# Interface edits in a nanobody designed against a Tol-Pal system-associated thioesterase

The binder covered a mixed surface on the Tol-Pal system-associated acyl-CoA thioesterase from Pseudomonadota, where hydrophobic strand residues lay alongside helices and loops bearing both nonpolar and charged side chains. All structures and outcomes described here were computed, and none came from an experiment.

Target sequence: MPAFPEDSVFAHPVRVYYQDTDTGGVVYHASYLNFLERARYEWLRDIGFSVDFLIKEHKTIFLIRSLSIEYFKPAVLDDLLQVTVKVVDMGRSHITLSQQVIRDQVNLVSATIHVVCVSVDNLRPIRIPIPLLQRINP

Starting nanobody (VHH, 114 residues): DVQLQESGGGLVQAGGSLRLSCAASGSIDSFLLTGWWRQAPGKEREFVARITRGGDTNLADSVKGRFTISIDSAENTLALQMNRLKPEDTAVYYCFAVDSYLYWGQGTQVTVSS

Computed backbone of the complex, before any changes:
């Protein structure tokens, strides 16, 4: 069985719409958080663990413990962005993700996301589901 | 930012009923799950009930058969119907909602007299 490359980076395309921007067509700082979130959900879906599947089959939700974000250059109306997701660390109940918002190979925004795996029943930290762990770190 | 506001608390005699509501500033249907926790005086906060976006419910053993959790999408509210109330149900009840973050309401007092 071939090993997946460790440097493989998931990317999800995002088109900037009017609702993402101010009147001058510049993306609001807060809109980037939504782009980052969509990419994380699509990344989970891509590896077989959509949010609804995790809730239903594993009683699991990921909560953001902390997020840091650096804004280098603005995105504007009608830009086609690539929003990346890369796992850079993981433990028993947490994952650290690195994400970038890219336009034409230029990094516009970088973020580090610390998420905790919690039970949907009582919101207490729980171990990352083994099948998911195997997909992320085979 | 998400704002959650509880209502419907109050004083009720044992065996009575109350209906709690939680209003959200955003769409209640946008959350992955919503629910209720409670905190009695001198005790740790404890889970009461939650409902997922798909309608799946879970309730604490201590309230099963007496409490019902539901979402009213038209009113954009989460509800907790509390029947056959006991003095042990006396607590501050907190609404919560989850997307990538966890949000809490300010709480509403429920007091059940014997």
């Amino acid at each position: 069985m071939p090993a997946f490359p460790e440097d493989s980076v998931f990317a999800h395309p995002v088109r900037v719409y009017y609702q993402d921007t101010d009147t001058g067509g510049v993306v609001y700082h807060a809109s980037y958080l939504n782009f980052l979130e969509r990419a994380r959900y699509e990344w989970l879906r891509d590896i077989g663990f959509s949010v609804d599947f995790l809730i239903k089959e594993h009683k699991t939700i990921f909560l953001i413990r902390s997020l840091s974000i650096e804004y280098f250059k603005p995105a504007v109306l009608d830009d086609l962005l690539q929003v990346t997701v890369k796992v850079v660390d993981m433990g028993r109940s947490h994952i650290t993700l690195s994400q970038q918002v890219i336009r034409d190979q230029v990094n516009l925004v970088s973020a580090t996301i610390h998420v905790v795996c919690v039970s949907v029943d009582n919101l207490r930290p729980i171990r990352i589901p083994i099948p998911l762990l195997q997909r992320i770190n085979p | 930012d998400v704002q959650l506001q509880e209502s419907g608390g109050g004083l009720v005699q044992a065996g009575g009923s109350l209906r709690l509501s939680c209003a959200a500033s955003g769409s209640i249907d946008s959350f992955l799950l919503t629910g209720w926790w409670r905190q009695a005086p001198g005790k740790e906060r404890e889970f009461v009930a939650r409902i997922t976006r798909g309608g799946d419910t879970n309730l604490a053993d201590s309230v099963k058969g007496r409490f019902t959790i539901s979402i009213d999408s038209a009113e954009n509210t989460l509800a907790l119907q509390m029947n056959r109330l006991k003095p042990e149900d006396t607590a501050v009840y907190y609404c919560f909602a989850v997307d990538s973050y966890l949000y809490w309401g300010q709480g509403t007092q429920v007091t059940v007299s014997s």

Residues were numbered sequentially along each chain, without an antibody numbering scheme. Each step was made on the best design so far.

## Step 1. Lysine in place of Asn58

Binder Asn58, in CDR2, only grazed target Asp121. Lysine in its place gave what was probably a better binder, and the edit was carried forward.

Lys58 lay against target Asp121 and formed a salt bridge with it, so the added reach and positive charge likely suited this acidic loop residue. The gain came despite binder Arg50 now lying near the similarly charged target Lys59.

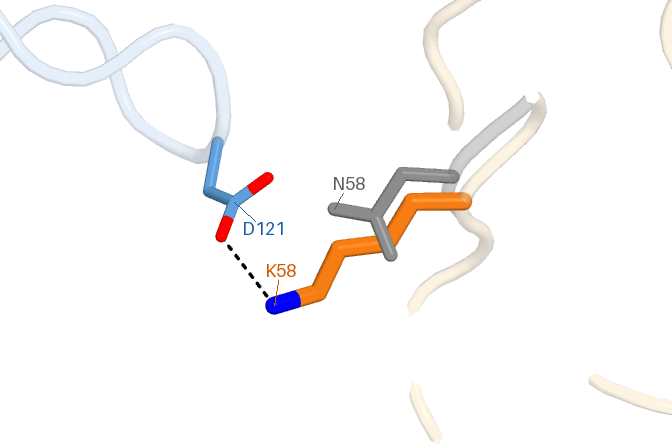
Lysine in place of binder Asn58 beside target Asp121, with the old side chain gray, the new one orange and the target residue blue. Each close-up shows one of several predicted models, with close polar atoms joined by dashes; the description keeps to bonds found in a majority of the models.

## Step 2. Glutamate in place of Leu102

Binder Leu102, in CDR3, rested on target Leu123. Judged against the best design so far, glutamate in its place conferred diminished predicted binding, and leucine stayed.

Glu102 lay against target Leu63, while binder Val98 picked up a contact with target Leu123. A carboxylate was probably costly to desolvate among these leucines.

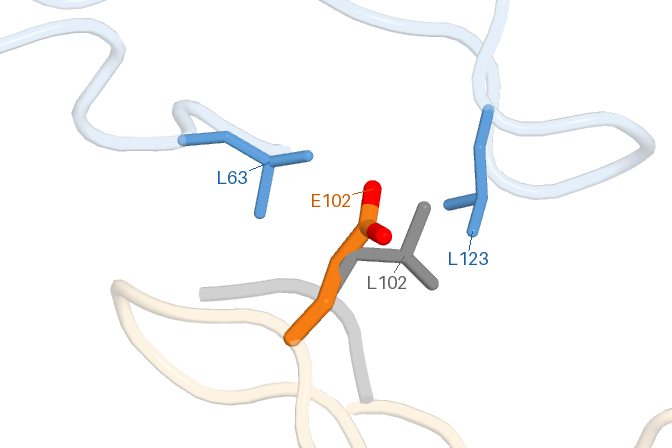
Glutamate in place of binder Leu102, with target Leu63 and Leu123.

## Step 3. Tyrosine in place of Asp99, phenylalanine in place of Tyr101

In the binder's CDR3, Asp99 brushed target Tyr41, Phe62 and Leu63, and Tyr101 leaned on target Ile64. All told, the variant with Tyr99 and Phe101 was predicted to bind more strongly, and both edits were kept.

Tyr99 contacted target Glu37 and Tyr41, with a backbone hydrogen bond to the latter, and Phe101 stayed on target Ile64. Binder Leu33 gained target Leu123, while binder Trp37 lost target Asn122. Asp99 had been near target Glu37 in the starting design, so relief of charge repulsion may have helped, but neither edit was tested alone.

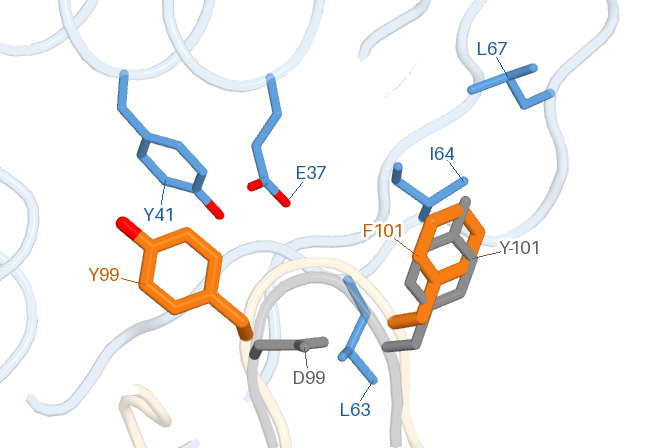
Tyrosine in place of binder Asp99 and phenylalanine in place of Tyr101, with target Glu37, Tyr41, Leu63, Ile64 and Leu67.

## Step 4. Valine in place of Ser100, threonine in place of Phe101

Binder Ser100, in CDR3, hydrogen-bonded to target Glu37 and Tyr41. It also sat against target Ile64, their backbones joined by a hydrogen bond, and binder Phe101 touched the same isoleucine. With valine and threonine installed, the binder was expected to engage the target far less readily, and both edits were dropped.

The complex could not be modelled reliably. Loss of the serine hydroxyl, the aromatic ring or both could have been responsible.

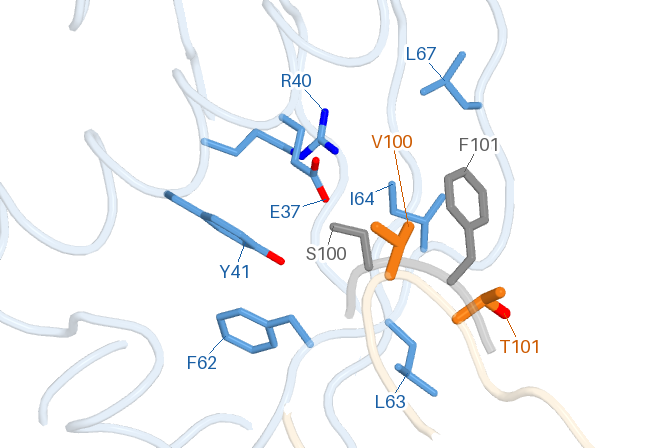
Valine in place of binder Ser100 and threonine in place of Phe101, with target residues including Glu37, Tyr41, Ile64 and Leu67.

## Step 5. Isoleucine in place of Ser100

Binder Ser100, the hydrogen-bond partner of target Glu37, Tyr41 and Ile64, was changed alone to isoleucine. When assessed, the variant was predicted to bind far less strongly than the best design so far, and serine was retained.

No dependable binding geometry emerged. Isoleucine has no hydroxyl and carries a bulky branch near the backbone, so it probably sacrificed polar contacts and crowded the site.

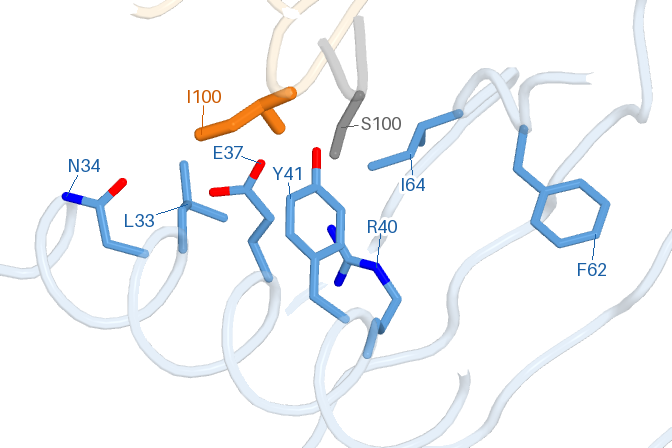
Isoleucine in place of binder Ser100, with target residues including Glu37, Arg40, Tyr41 and Ile64.

## Step 6. Alanine in place of Leu102

Binder Leu102 now touched both target Leu63 and Leu123. Alanine in its place made what was probably a worse binder and was not kept.

Ala102 scarcely reached target Leu63. Binder Val98 gained target Leu123, and binder Tyr99 lost its backbone hydrogen bond to target Tyr41. Together with the glutamate result, this suggested that position 102 needed both bulk and nonpolar character.

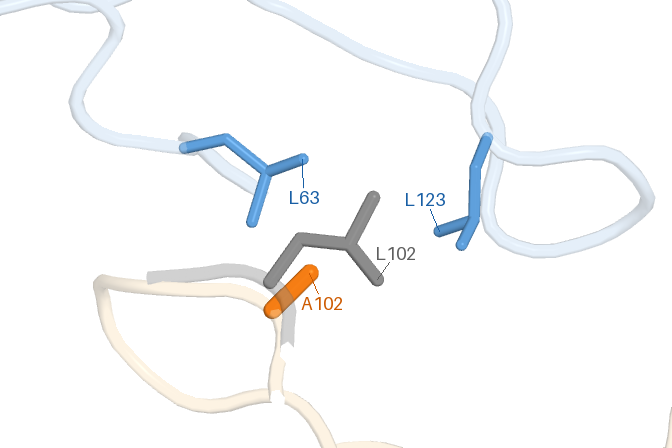
Alanine in place of binder Leu102, with target Leu63 and Leu123.

## Step 7. Asparagine in place of Thr52

Binder Thr52, in CDR2, sat against Ile55 on a target helix. Relative to the best design so far, asparagine conferred greatly diminished predicted binding and was discarded.

The binder's placement became too uncertain to assign contacts. Threonine offers a methyl group to a nonpolar neighbour, and a polar amide may have been a poor substitute.

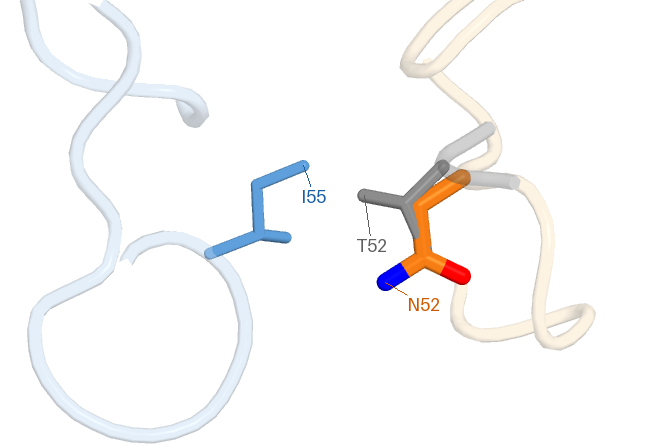
Asparagine in place of binder Thr52, with target Ile55.

## Step 8. Methionine in place of both Val98 and Ser100

Binder Val98, in CDR3, contacted target Ile61 and Leu63, while Ser100 held its hydrogen bonds to target Glu37, Tyr41 and Ile64. Overall, the double methionine variant was computed to bind much more weakly, and neither edit was retained.

No trustworthy complex was obtained. Two long side chains may have overfilled the space against the target strand, and the serine hydroxyl was again missing, but the edits' effects could not be separated.

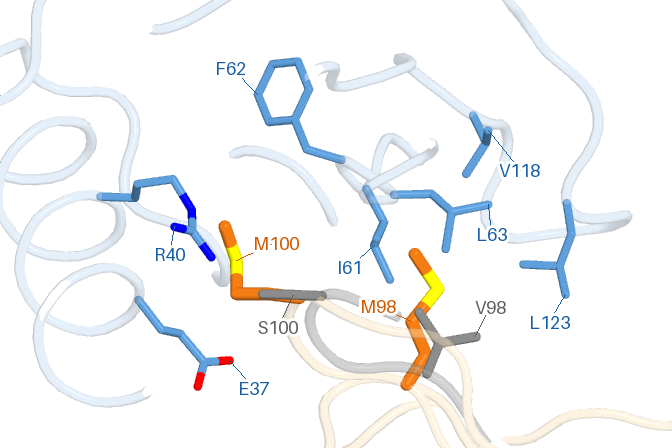
Methionine in place of binder Val98 and Ser100, with target residues including Glu37, Ile61, Phe62 and Leu63.

## Step 9. Isoleucine in place of Arg50

Binder Arg50, in CDR2, formed a salt bridge with target Asp121, lay against target Val120 and hydrogen-bonded to its backbone. It was also near target Lys59. With isoleucine there, the nanobody was predicted to bind far less readily, so arginine stayed.

The variant had no well-defined position on the target. Arginine's polar links to the loop, which isoleucine cannot make, apparently outweighed any repulsion from the lysine.

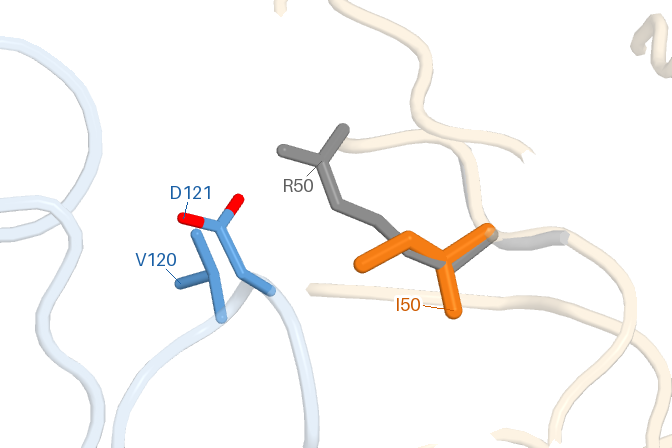
Isoleucine in place of binder Arg50, with target Val120 and Asp121.

## Step 10. Aspartate in place of Arg53

Binder Arg53, in CDR2, made a salt bridge with target Asp52. The aspartate variant's computed binding fell far below that of the best design so far, and it was set aside.

Its contacts could not be assigned with confidence. Reversing the charge presumably turned attraction to the target helix into repulsion.

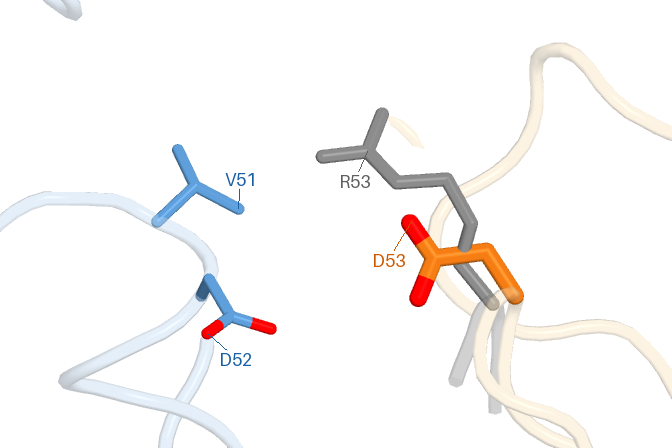
Aspartate in place of binder Arg53, with target Val51 and Asp52.

## Step 11. Asparagine in place of Lys58, isoleucine in place of Ser100

Binder Lys58 lay against target Asp121, and binder Ser100 hydrogen-bonded to target Glu37, Tyr41 and Ile64. Restoring asparagine and introducing isoleucine gave what was probably a much worse binder, and neither edit went forward.

Again, no reliable arrangement was found. Isoleucine alone had caused a large loss in step 5 and could account for this one, leaving the reversion's share unknown.

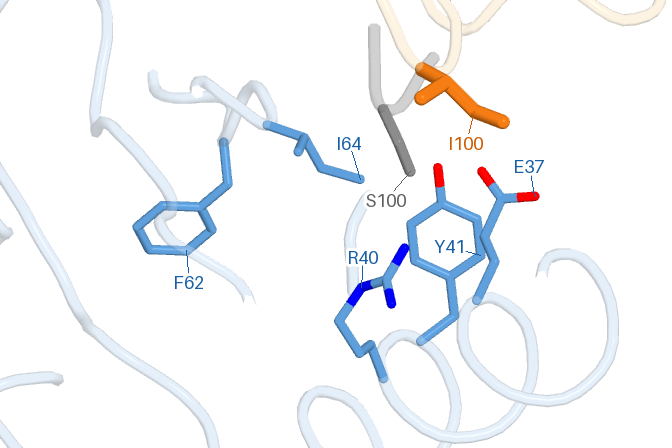
Isoleucine in place of binder Ser100, with target Glu37, Arg40, Tyr41, Phe62 and Ile64.

## Step 12. Leucine in place of Gly54

Binder Gly54, in CDR2, had no consistent contact with the target. Compared with the best design so far, leucine conferred improved predicted binding and was carried forward.

Leu54 settled against target Asp52, Ile55 and Lys56. It likely covered unused helical surface, where even charged residues offer aliphatic carbons for packing.

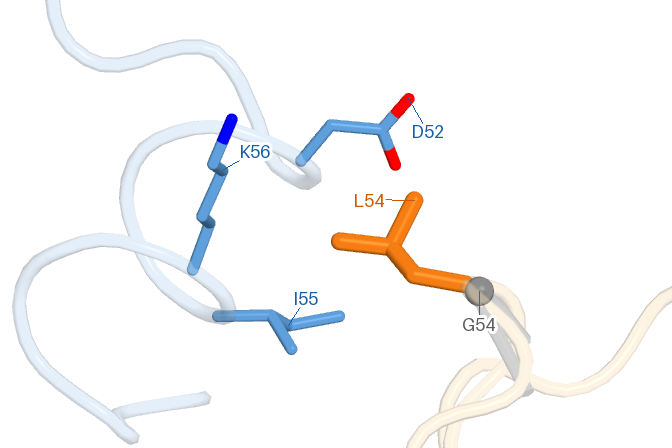
Leucine in place of binder Gly54, with target Asp52, Ile55 and Lys56.

## Step 13. Asparagine in place of Tyr99

Binder Tyr99 rested on target Glu37 and Tyr41. All told, the asparagine variant was predicted to bind about as well, and tyrosine remained.

Asn99 only skimmed target Glu37, Tyr41, Phe62 and Leu63, while binder Ser100 gained a possibly compensating hydrogen bond to target Arg40. The ring thus seemed dispensable, hinting that step 3 owed more to removing the negative charge or to Phe101.

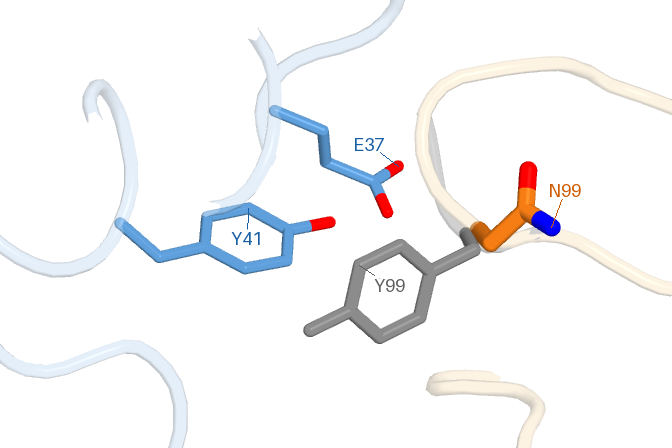
Asparagine in place of binder Tyr99, with target Glu37 and Tyr41.

## Step 14. Tyrosine in place of Val98

Binder Val98 lay on target Ile61 and Leu63. Carrying tyrosine there, the binder was expected to engage the target much less readily, and the edit was rejected.

The modelling gave no credible complex. A large ring probably could not fit against the strand, consistent with the methionine-containing variant of step 8.

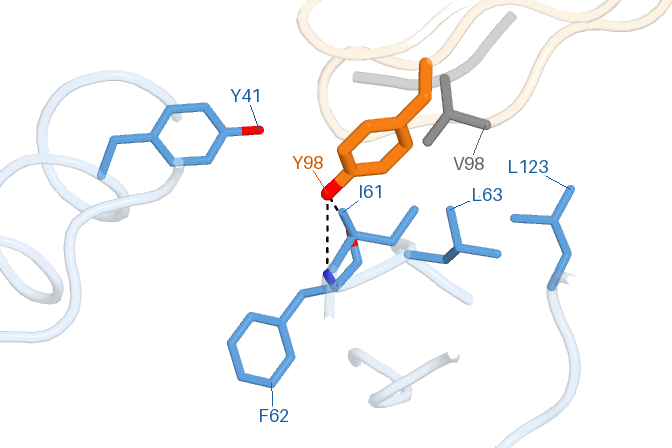
Tyrosine in place of binder Val98, with target Tyr41, Ile61, Phe62, Leu63 and Leu123.

## Step 15. Leucine in place of Phe96

Binder Phe96, in CDR3, contacted target Leu123. The leucine variant was modelled as binding about as strongly as the best design so far, and phenylalanine stayed.

Leu96 hardly reached target Leu123, which lost binder Leu33 and Leu102 but gained the framework's Trp37. Binder Phe101 gained target Leu67, and binder Arg50 no longer packed against target Val120. These shifts may have roughly cancelled.

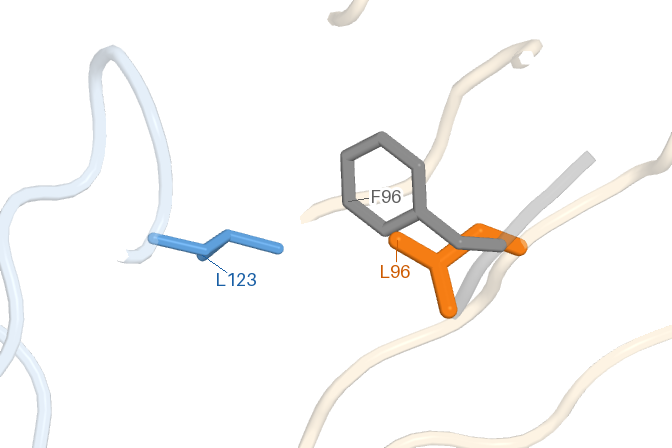
Leucine in place of binder Phe96, with target Leu123.

## Step 16. Alanine in place of Val98

Binder Val98 still touched target Ile61 and Leu63. Alanine in its place gave what was probably a better binder, and the edit was kept.

Ala98 made only glancing contact with those residues, and binder Leu33 lost target Leu123. The contacts did not explain the gain, although a smaller side chain may have let CDR3 sit more comfortably.

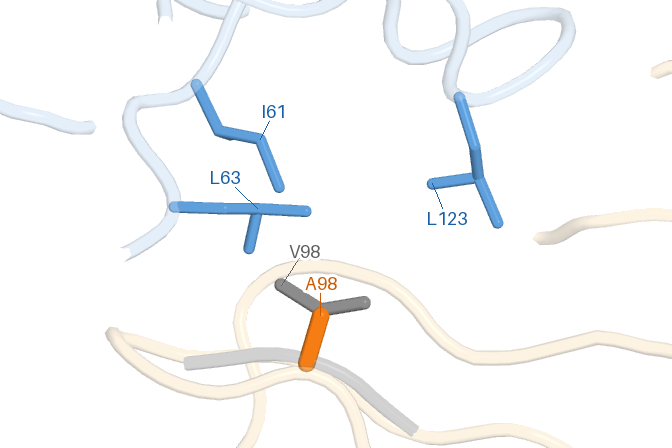
Alanine in place of binder Val98, with target Ile61, Leu63 and Leu123.

## The final design and what the target favored

Step 16 produced the best design overall: DVQLQESGGGLVQAGGSLRLSCAASGSIDSFLLTGWWRQAPGKEREFVARITRLGDTKLADSVKGRFTISIDSAENTLALQMNRLKPEDTAVYYCFAAYSFLYWGQGTQVTVSS

It carried Leu54, Lys58, Ala98, Tyr99 and Phe101. Its interface was modelled with confidence, and it was predicted to bind far better than the starting nanobody.

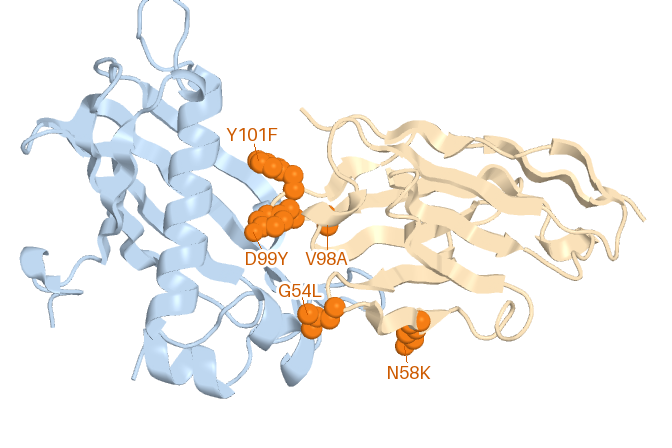
The final complex, with the target pale blue, the binder pale orange and side chains differing from the start as orange spheres.

In CDR2, the predictions favored positive charges facing the target's aspartates: binder Arg50 and Lys58 at target Asp121, and binder Arg53 at target Asp52. They also favored binder Thr52 and a leucine at position 54 against target Ile55. Binder Leu32 and Leu33 in CDR1 added nonpolar contacts but were never varied.

In CDR3, they favored a small residue at binder position 98, serine at 100 to hydrogen-bond with target Glu37, Tyr41 and Ile64, and leucine at 102 against target Leu63 and Leu123. Binder Phe101 covered target Ile64 and Leu67, though its contribution was never isolated. Binder position 99 accepted tyrosine or asparagine, both uncharged, and position 96 accepted phenylalanine or leucine.

On these predictions, the binder changes to avoid were a bulky residue at 98, a hydrophobic replacement for Ser100, a small or acidic residue at 102, asparagine at 52, and nonpolar or acidic replacements for Arg50 and Arg53, respectively.